Q: The target is a restriction endonuclease from Savagea serpentis: MDMGMDQVDQMSGREFEEWVAQLYRKLGYTVQLTPQSNDFGADLIVKREGKMSAIQTKRYKNKVGVKAVQEIVAAKPHYKAHEAFVVTNNYFTAPAQKLAKANGVILIDRDGIMKMHRTIKK

The starting minibinder is: SELTPDEQLDEMEKALKELAEKSDEEDAEDYKELLKELRARRKEAKKKGEMHSPEFLSFLKQMKEFLKDQ

Here is the predicted structure of the unmutated complex.
Amino acid sequence: MDMGMDQVDQMSGREFEEWVAQLYRKLGYTVQLTPQSNDFGADLIVKREGKMSAIQTKRYKNKVGVKAVQEIVAAKPHYKAHEAFVVTNNYFTAPAQKLAKANGVILIDRDGIMKMHRTIKK
Amino acid sequence: SELTPDEQLDEMEKALKELAEKSDEEDAEDYKELLKELRARRKEAKKKGEMHSPEFLSFLKQMKEFLKDQ
Repeated sequence: MDMGMDQVDQMSGREFEEWVAQLYRKLGYTVQLTPQSNDFGADLIVKREGKMSAIQTKRYKNKVGVKAVQEIVAAKPHYKAHEAFVVTNNYFTAPAQKLAKANGVILIDRDGIMKMHRTIKK
Repeated sequence: SELTPDEQLDEMEKALKELAEKSDEEDAEDYKELLKELRARRKEAKKKGEMHSPEFLSFLKQMKEFLKDQ
């Protein structure tokens, strides 16, 4: 039985991080969870085909704002990542979307997570 | 001709204030957060004499790009 977004919305932040990590593993990534303390603005480091991505996850009841984007921008050089992502069970504010575009940050919202999940189930 | 970093920052702060005033609650809070961060980085760069460092000029360029499509 597939997990619905209602179940995802009830996860703790840590459970959501682990659930997103499993989505990336099933897509063929090597996944490392960052330490809970001193994470330097990323929750996951993922690798595939020689490329490394820093990922911040946000399980929120409200839209995700610019702060999440700013945090992952700062994390990218620390982890020497090629790409930076913010992944949420929710949606992003307009300023967050514009800031991400200006900084080359890839945003995966609720619709994007559902698409990833459907891709894996095939 | 071209604006100094301080003049650019003045224009950016004004633009962020105006965006916060005209936006709904969730967007306005984000513009206020950006304004707070801009002011903090401006103050630190001035204190350290780094208003023309490559890192700070890159930050200014990124903020100009962000504000360009507002």

A: All structures and binding changes here are computed, and none is confirmed by measurement.

Q: The first design changes the binder's D to W at position 27 and D to F at position 30. D27 hydrogen-bonds to the target's A94 backbone, and D30 to its T93 and the backbone of V66. Would this be a predicted step backward?

A: Yes, a large one, so the starting design remains the template. No reliable binding pose emerges, possibly because the rings crowd a site suited to small hydrogen-bond acceptors.

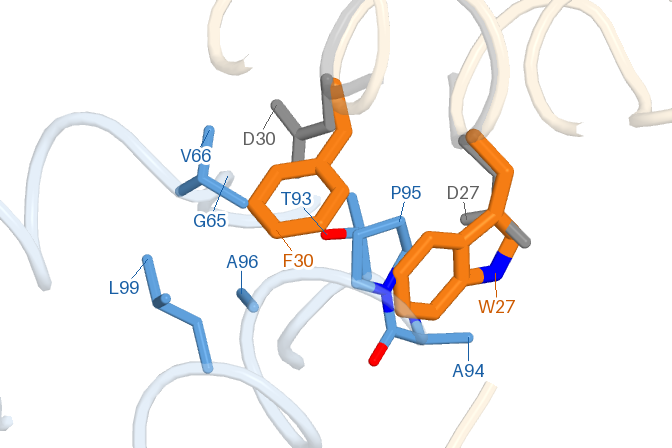
D to W at position 27 and D to F at position 30, overlaid on the template's pose, with old side chains gray, new ones orange and target residues, including V66, T93 and P95, blue. These views use one predicted model apiece and draw its polar contacts as dashes; some don't hold up in repeat predictions, and the text doesn't count them.

Q: Take E to V at position 33, which rests on target V66, and E to S at position 37, which grazes target Q70. Is predicted binding better or worse?

A: Better, and this becomes the template. V33 keeps the V66 contact, S37 hydrogen-bonds to target Q70, and binder Y31 gains a hydrogen bond to target K98. Both the nonpolar pairing and the new bonds may help.

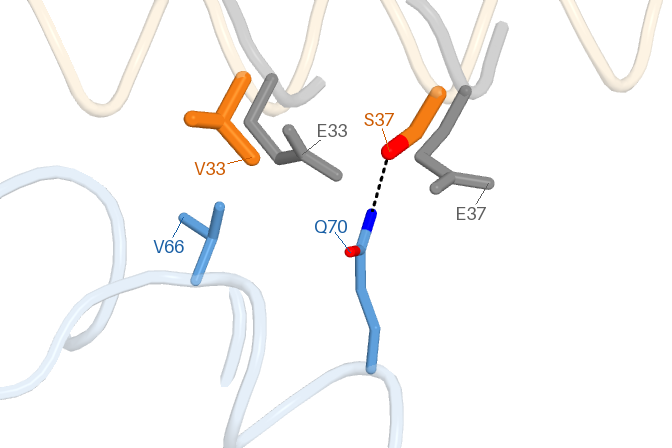
E to V at position 33 and E to S at position 37, beside target V66 and Q70.

Q: Weaker or stronger in the prediction: D to N at position 30, against target V66 and T93, with D to W at position 69, which brushes target K98?

A: Much weaker, with no dependable pose. Asparagine may accept position 30's hydrogen bonds less well than charged aspartate, though the tryptophan could also contribute.

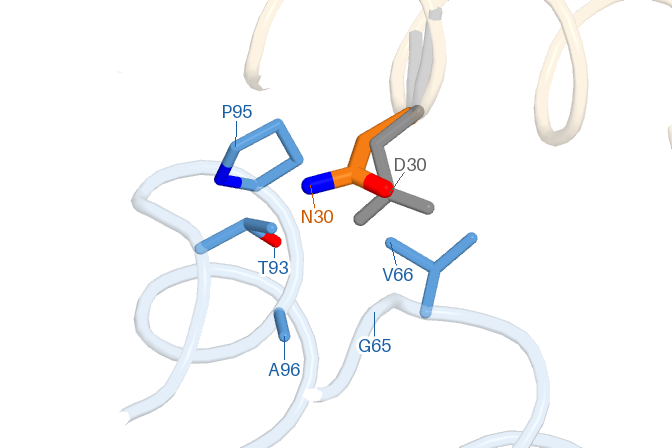
D to N at position 30, overlaid on the template's pose near target V66 and T93.

Q: Binder V33 touches target V66, and binder F66 lies against target P95, K98 and L99. Would V to N at position 33 with F to W at position 66 be a step backward?

A: Yes, predicted binding worsens sharply. N33 makes no lasting contact, and W66 loses K98, as does Y31's hydrogen bond. Poorer nonpolar packing is a plausible cause.

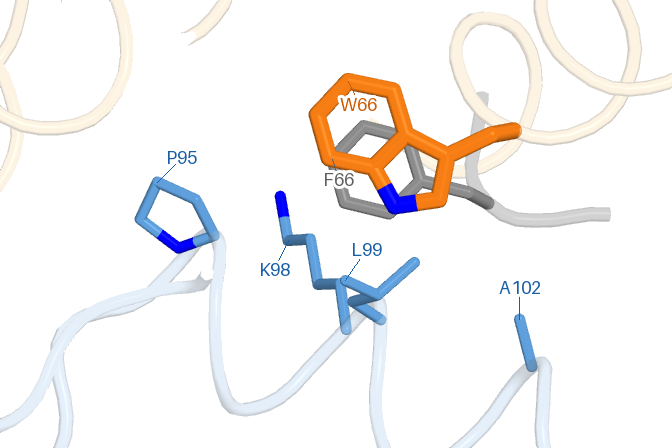
F to W at position 66, beside target P95, K98 and L99.

Q: Would E to A at position 26, which bonds to target K63's backbone, and D to I at position 69, at the edge of target K98, bind better or worse?

A: Neither; the prediction is about the same, and the template stays. A26 only grazes target T93 and I69 has no stable partner, suggesting the old contacts add little here.

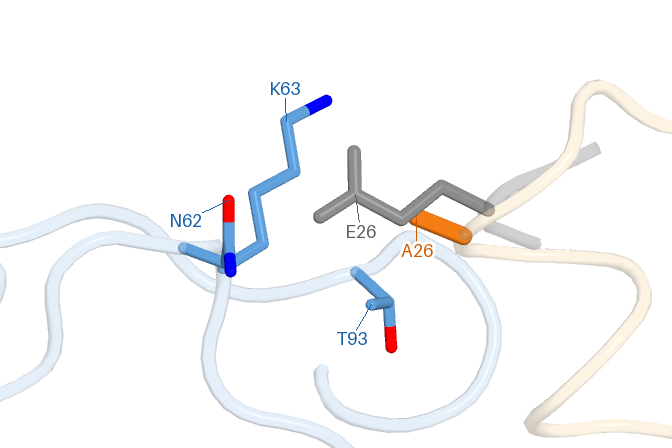
E to A at position 26, near target K63 and T93.

Q: Binder Y31 leans on target P95 and hydrogen-bonds to K98. Weaker or stronger with Y to F at position 31?

A: Much stronger in the prediction, making this the template. F31 keeps P95 without the hydrogen bond. Binder E26 gains a salt bridge to target K63 and L34 reaches target Q70, while D27 lets go of target A94. The hydroxyl may be costly to bury beside proline.

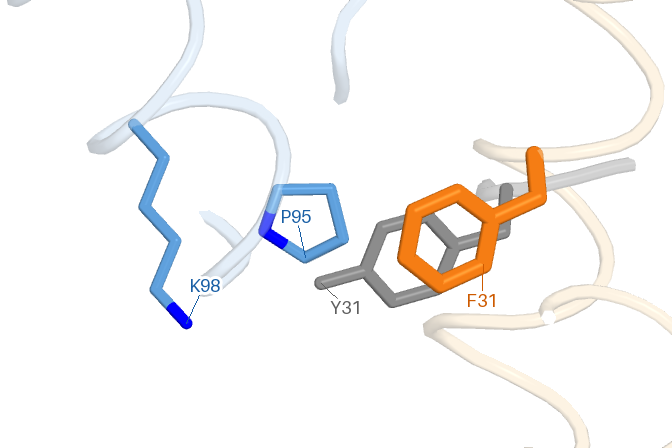
Y to F at position 31, beside target P95 and K98.

Q: Binder D69 now rests on target K98 and bonds to it through its own backbone. Would D to A at position 69 be a step backward?

A: No, the prediction is more like standing still, and the template keeps D69. Alanine preserves both contacts, so the carboxylate seems dispensable.

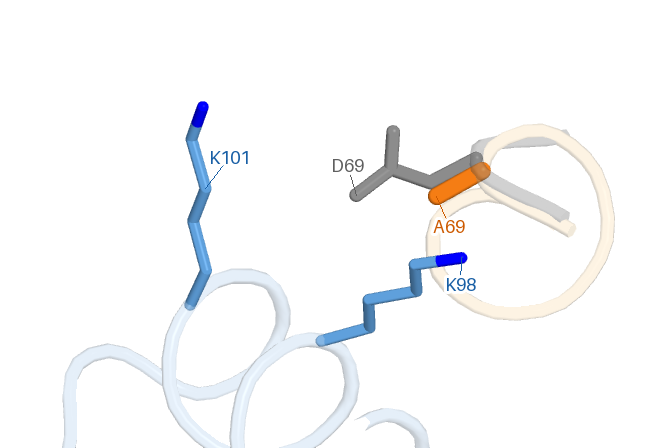
D to A at position 69, near target K98 and K101.

Q: Would F to Y at position 66, against target P95, K98 and L99, bind better or worse than the template?

A: Worse, as modelled. Y66 hydrogen-bonds to P95's backbone and retains K98 and L99, but binder E26, L34 and Q62 lose packing against target T93, Q70 and N103, respectively. Accommodating the hydroxyl may shift the binder.

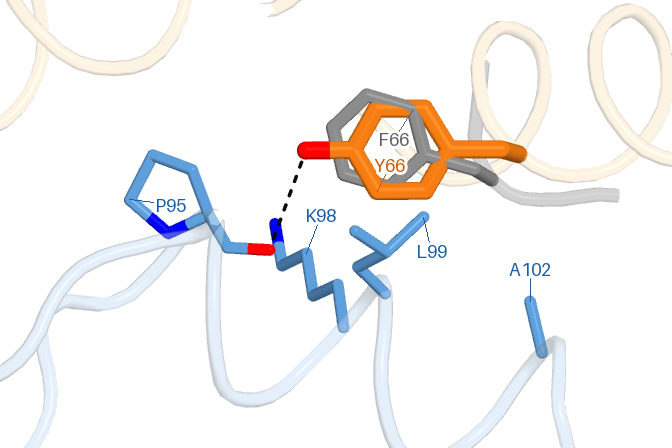
F to Y at position 66, among target P95, K98 and L99.

Q: Weaker or stronger: E to D at position 26, salt-bridged to target K63, with D to V at position 30, bonded to target V66 and T93?

A: Far weaker by prediction, with no convincing pose. Valine's side chain cannot hydrogen-bond, and the shorter D26 may reach K63 poorly.

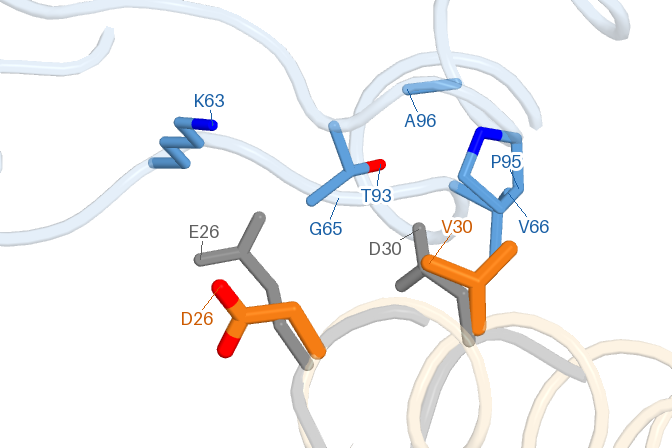
E to D at position 26 and D to V at position 30, overlaid on the template's pose near target K63, V66 and T93.

Q: Would F to L at position 66, on target P95, K98 and L99, with Q to Y at position 70, skimming target K98, set the binder back?

A: Yes, predicted binding falls steeply. L66 loses P95, Y70 finds no steady partner, and binder E26 loses its salt bridge. Leucine may be too small for the patch, though neither replacement is isolated.

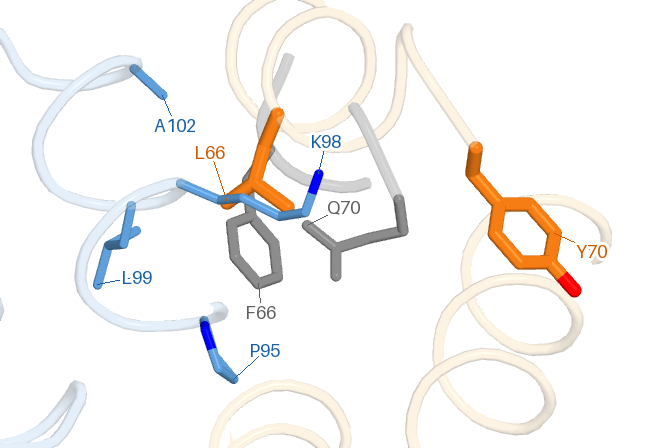
F to L at position 66 and Q to Y at position 70, near target P95, K98 and L99.

Q: Better or worse: E to Y at position 26, touching target K63 and T93, plus F to Y at position 66, on the patch around target L99?

A: Far worse in the prediction. Y26 trades the salt bridge for a hydrogen bond to target N62, and Y66 again bonds to target P95. The drop exceeds that of Y66 alone, suggesting the bulky Y26 adds a cost.

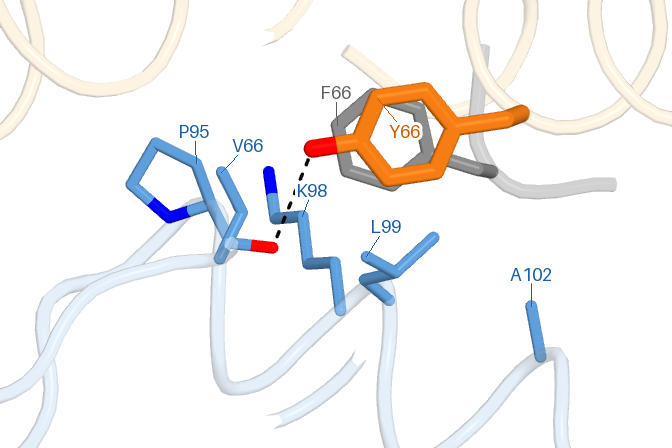
F to Y at position 66, with target V66, P95, K98 and L99.

Q: Binder D69 contacts target K98, which binder Q70 scarcely reaches. Weaker or stronger with D to A at position 69 and Q to N at position 70?

A: Weaker, as computed. The local contacts persist, although binder E26 loses packing against target K63. Since A69 alone is neutral, N70 is the likely cause, but its contacts don't explain why.

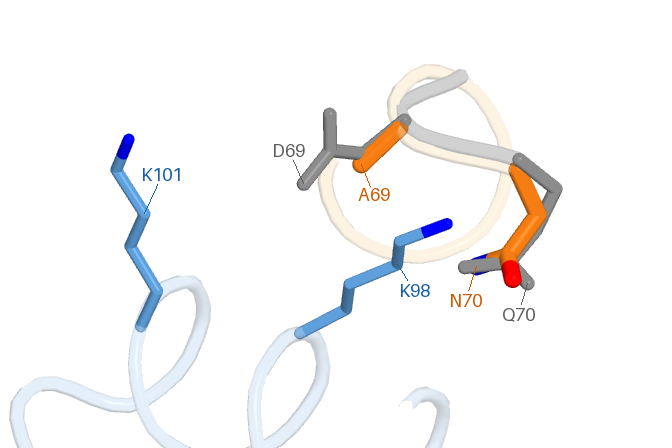
D to A at position 69 and Q to N at position 70, near target K98 and K101.

Q: Would Q to R at position 62, against target N103, and E to V at position 65, just reaching target A102, be a step backward?

A: No, a predicted step forward, and both enter the template. R62 adds a hydrogen bond to N103, and V65 settles against A102. A long donor and a nonpolar partner for alanine could each help.

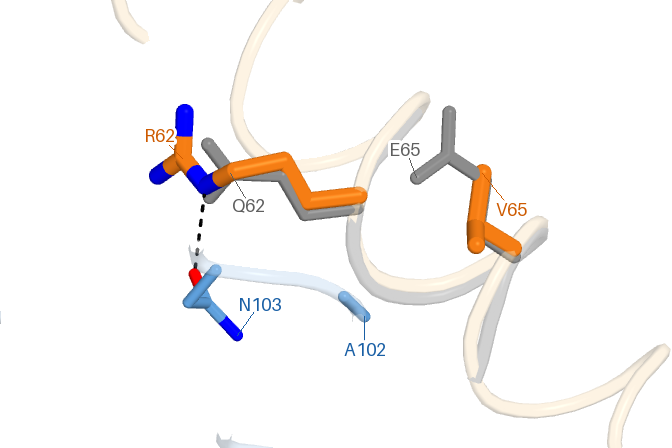
Q to R at position 62 and E to V at position 65, beside target A102 and N103.

Q: Would D to Y at position 30, bonded to target V66 and T93, with V to N at position 65, on target A102, bind better or worse?

A: Much worse by prediction, and the pose is uncertain. Tyrosine probably fits the aspartate's site badly, while asparagine may be too polar for A102.

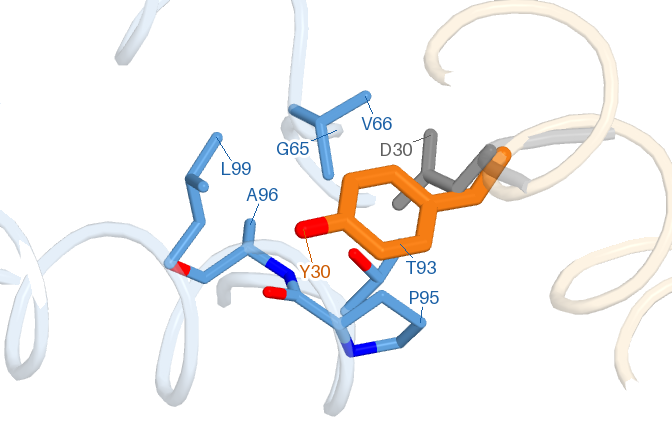
D to Y at position 30, overlaid on the template's pose near target V66, T93 and P95.

Q: Weaker or stronger: R to Q at position 42, which has no consistent target contact, with Q to N at position 70, which brushes target K98?

A: Much weaker, as modelled. Neither position changes its contacts, though binder D69 loses packing against K98. That leaves the size of the drop unexplained.

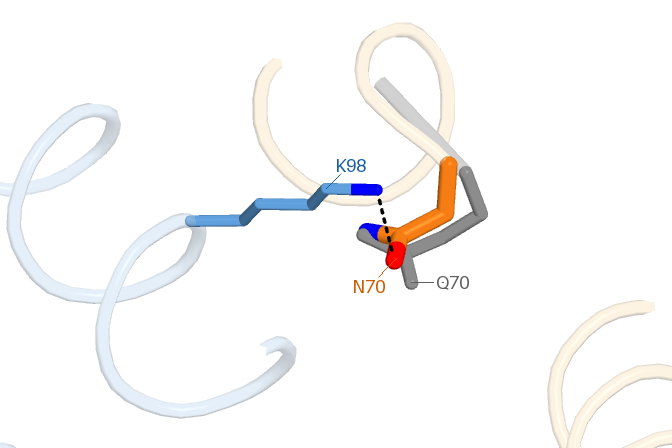
Q to N at position 70, near target K98.

Q: Would E to S at position 26, paired with target K63, and F to M at position 66, on target P95, K98 and L99, be a step backward?

A: Yes, predicted binding worsens greatly. S26 loses the salt bridge, while M66 keeps the patch and adds target A102. A flexible chain may replace a flat ring poorly, but either replacement could be responsible.

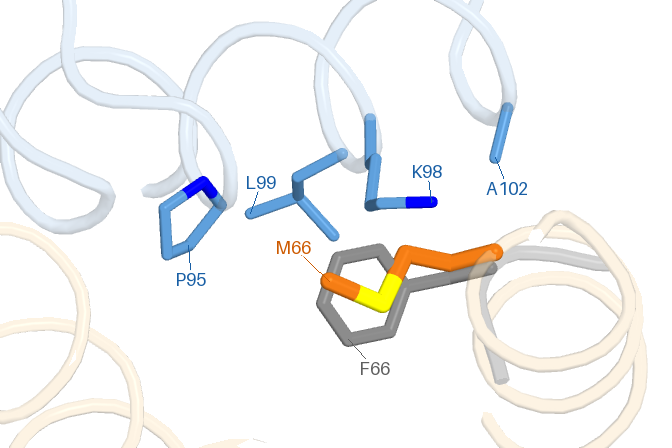
F to M at position 66, among target P95, K98, L99 and A102.

Q: Better or worse than the template: R to I at position 62, bonded to target N103, with F to Y at position 66, on the patch around target L99?

A: Worse in the prediction. I62 leaves N103 for target A102, which binder V65 no longer touches, and Y66 bonds to target P95's backbone. The tyrosine, unfavorable alone, may account for the loss.

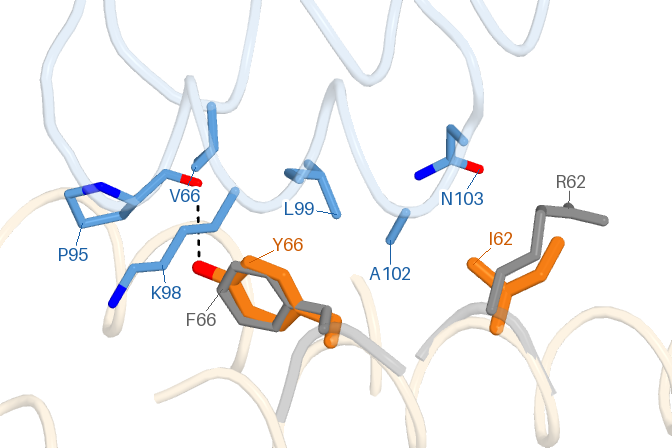
R to I at position 62 and F to Y at position 66, near target P95, A102 and N103.

Q: Weaker or stronger: L to V at position 34, touching target V66 and Q70, with S to A at position 37, hydrogen-bonded to that same Q70?

A: Weaker, as computed. V34 retains only V66, and A37 cannot form the side-chain bond, so a looser hold on target Q70 is the likely reason.

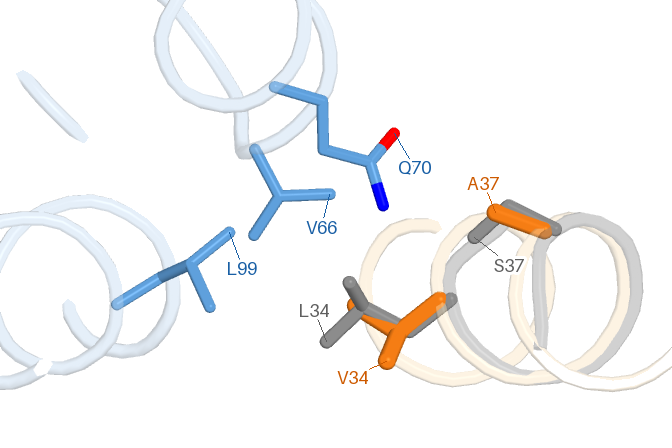
L to V at position 34 and S to A at position 37, beside target V66 and Q70.

Q: Which design comes out best overall?

A: The one carrying F31, V33, S37, R62 and V65, predicted to bind far better than the start: SELTPDEQLDEMEKALKELAEKSDEEDAEDFKVLLKSLRARRKEAKKKGEMHSPEFLSFLKRMKVFLKDQ

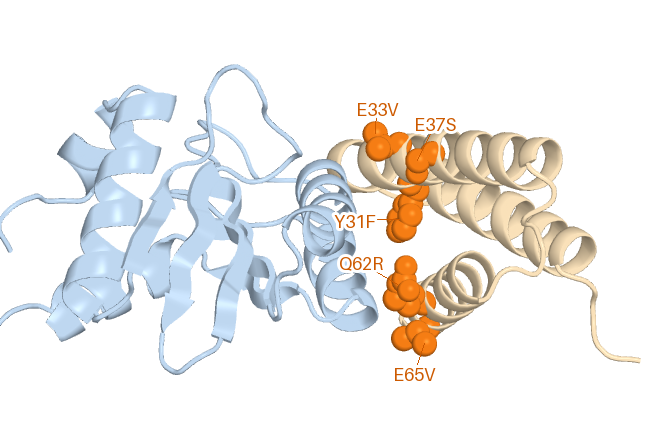
The final complex, with the target pale blue, the binder pale orange and the replaced side chains as orange spheres.

Q: What does this target want from a binder?

A: On the binder's second helix, the predictions favor aspartate at 30, bonding to target T93 and the V66 backbone; every design replacing it loses a reliable pose, though each carries another replacement too. They also favor phenylalanine at 31 on target P95, nonpolar V33 and L34 on target V66, and serine at 37 for target Q70.

On the third helix, they favor phenylalanine at 66 across target P95, K98 and L99, with R62 and V65 together facing target N103 and A102. They argue against adding a hydroxyl to the ring at 31 or 66, even when it makes a hydrogen bond, and against tyrosine at 26 or asparagine at the binder's position 70.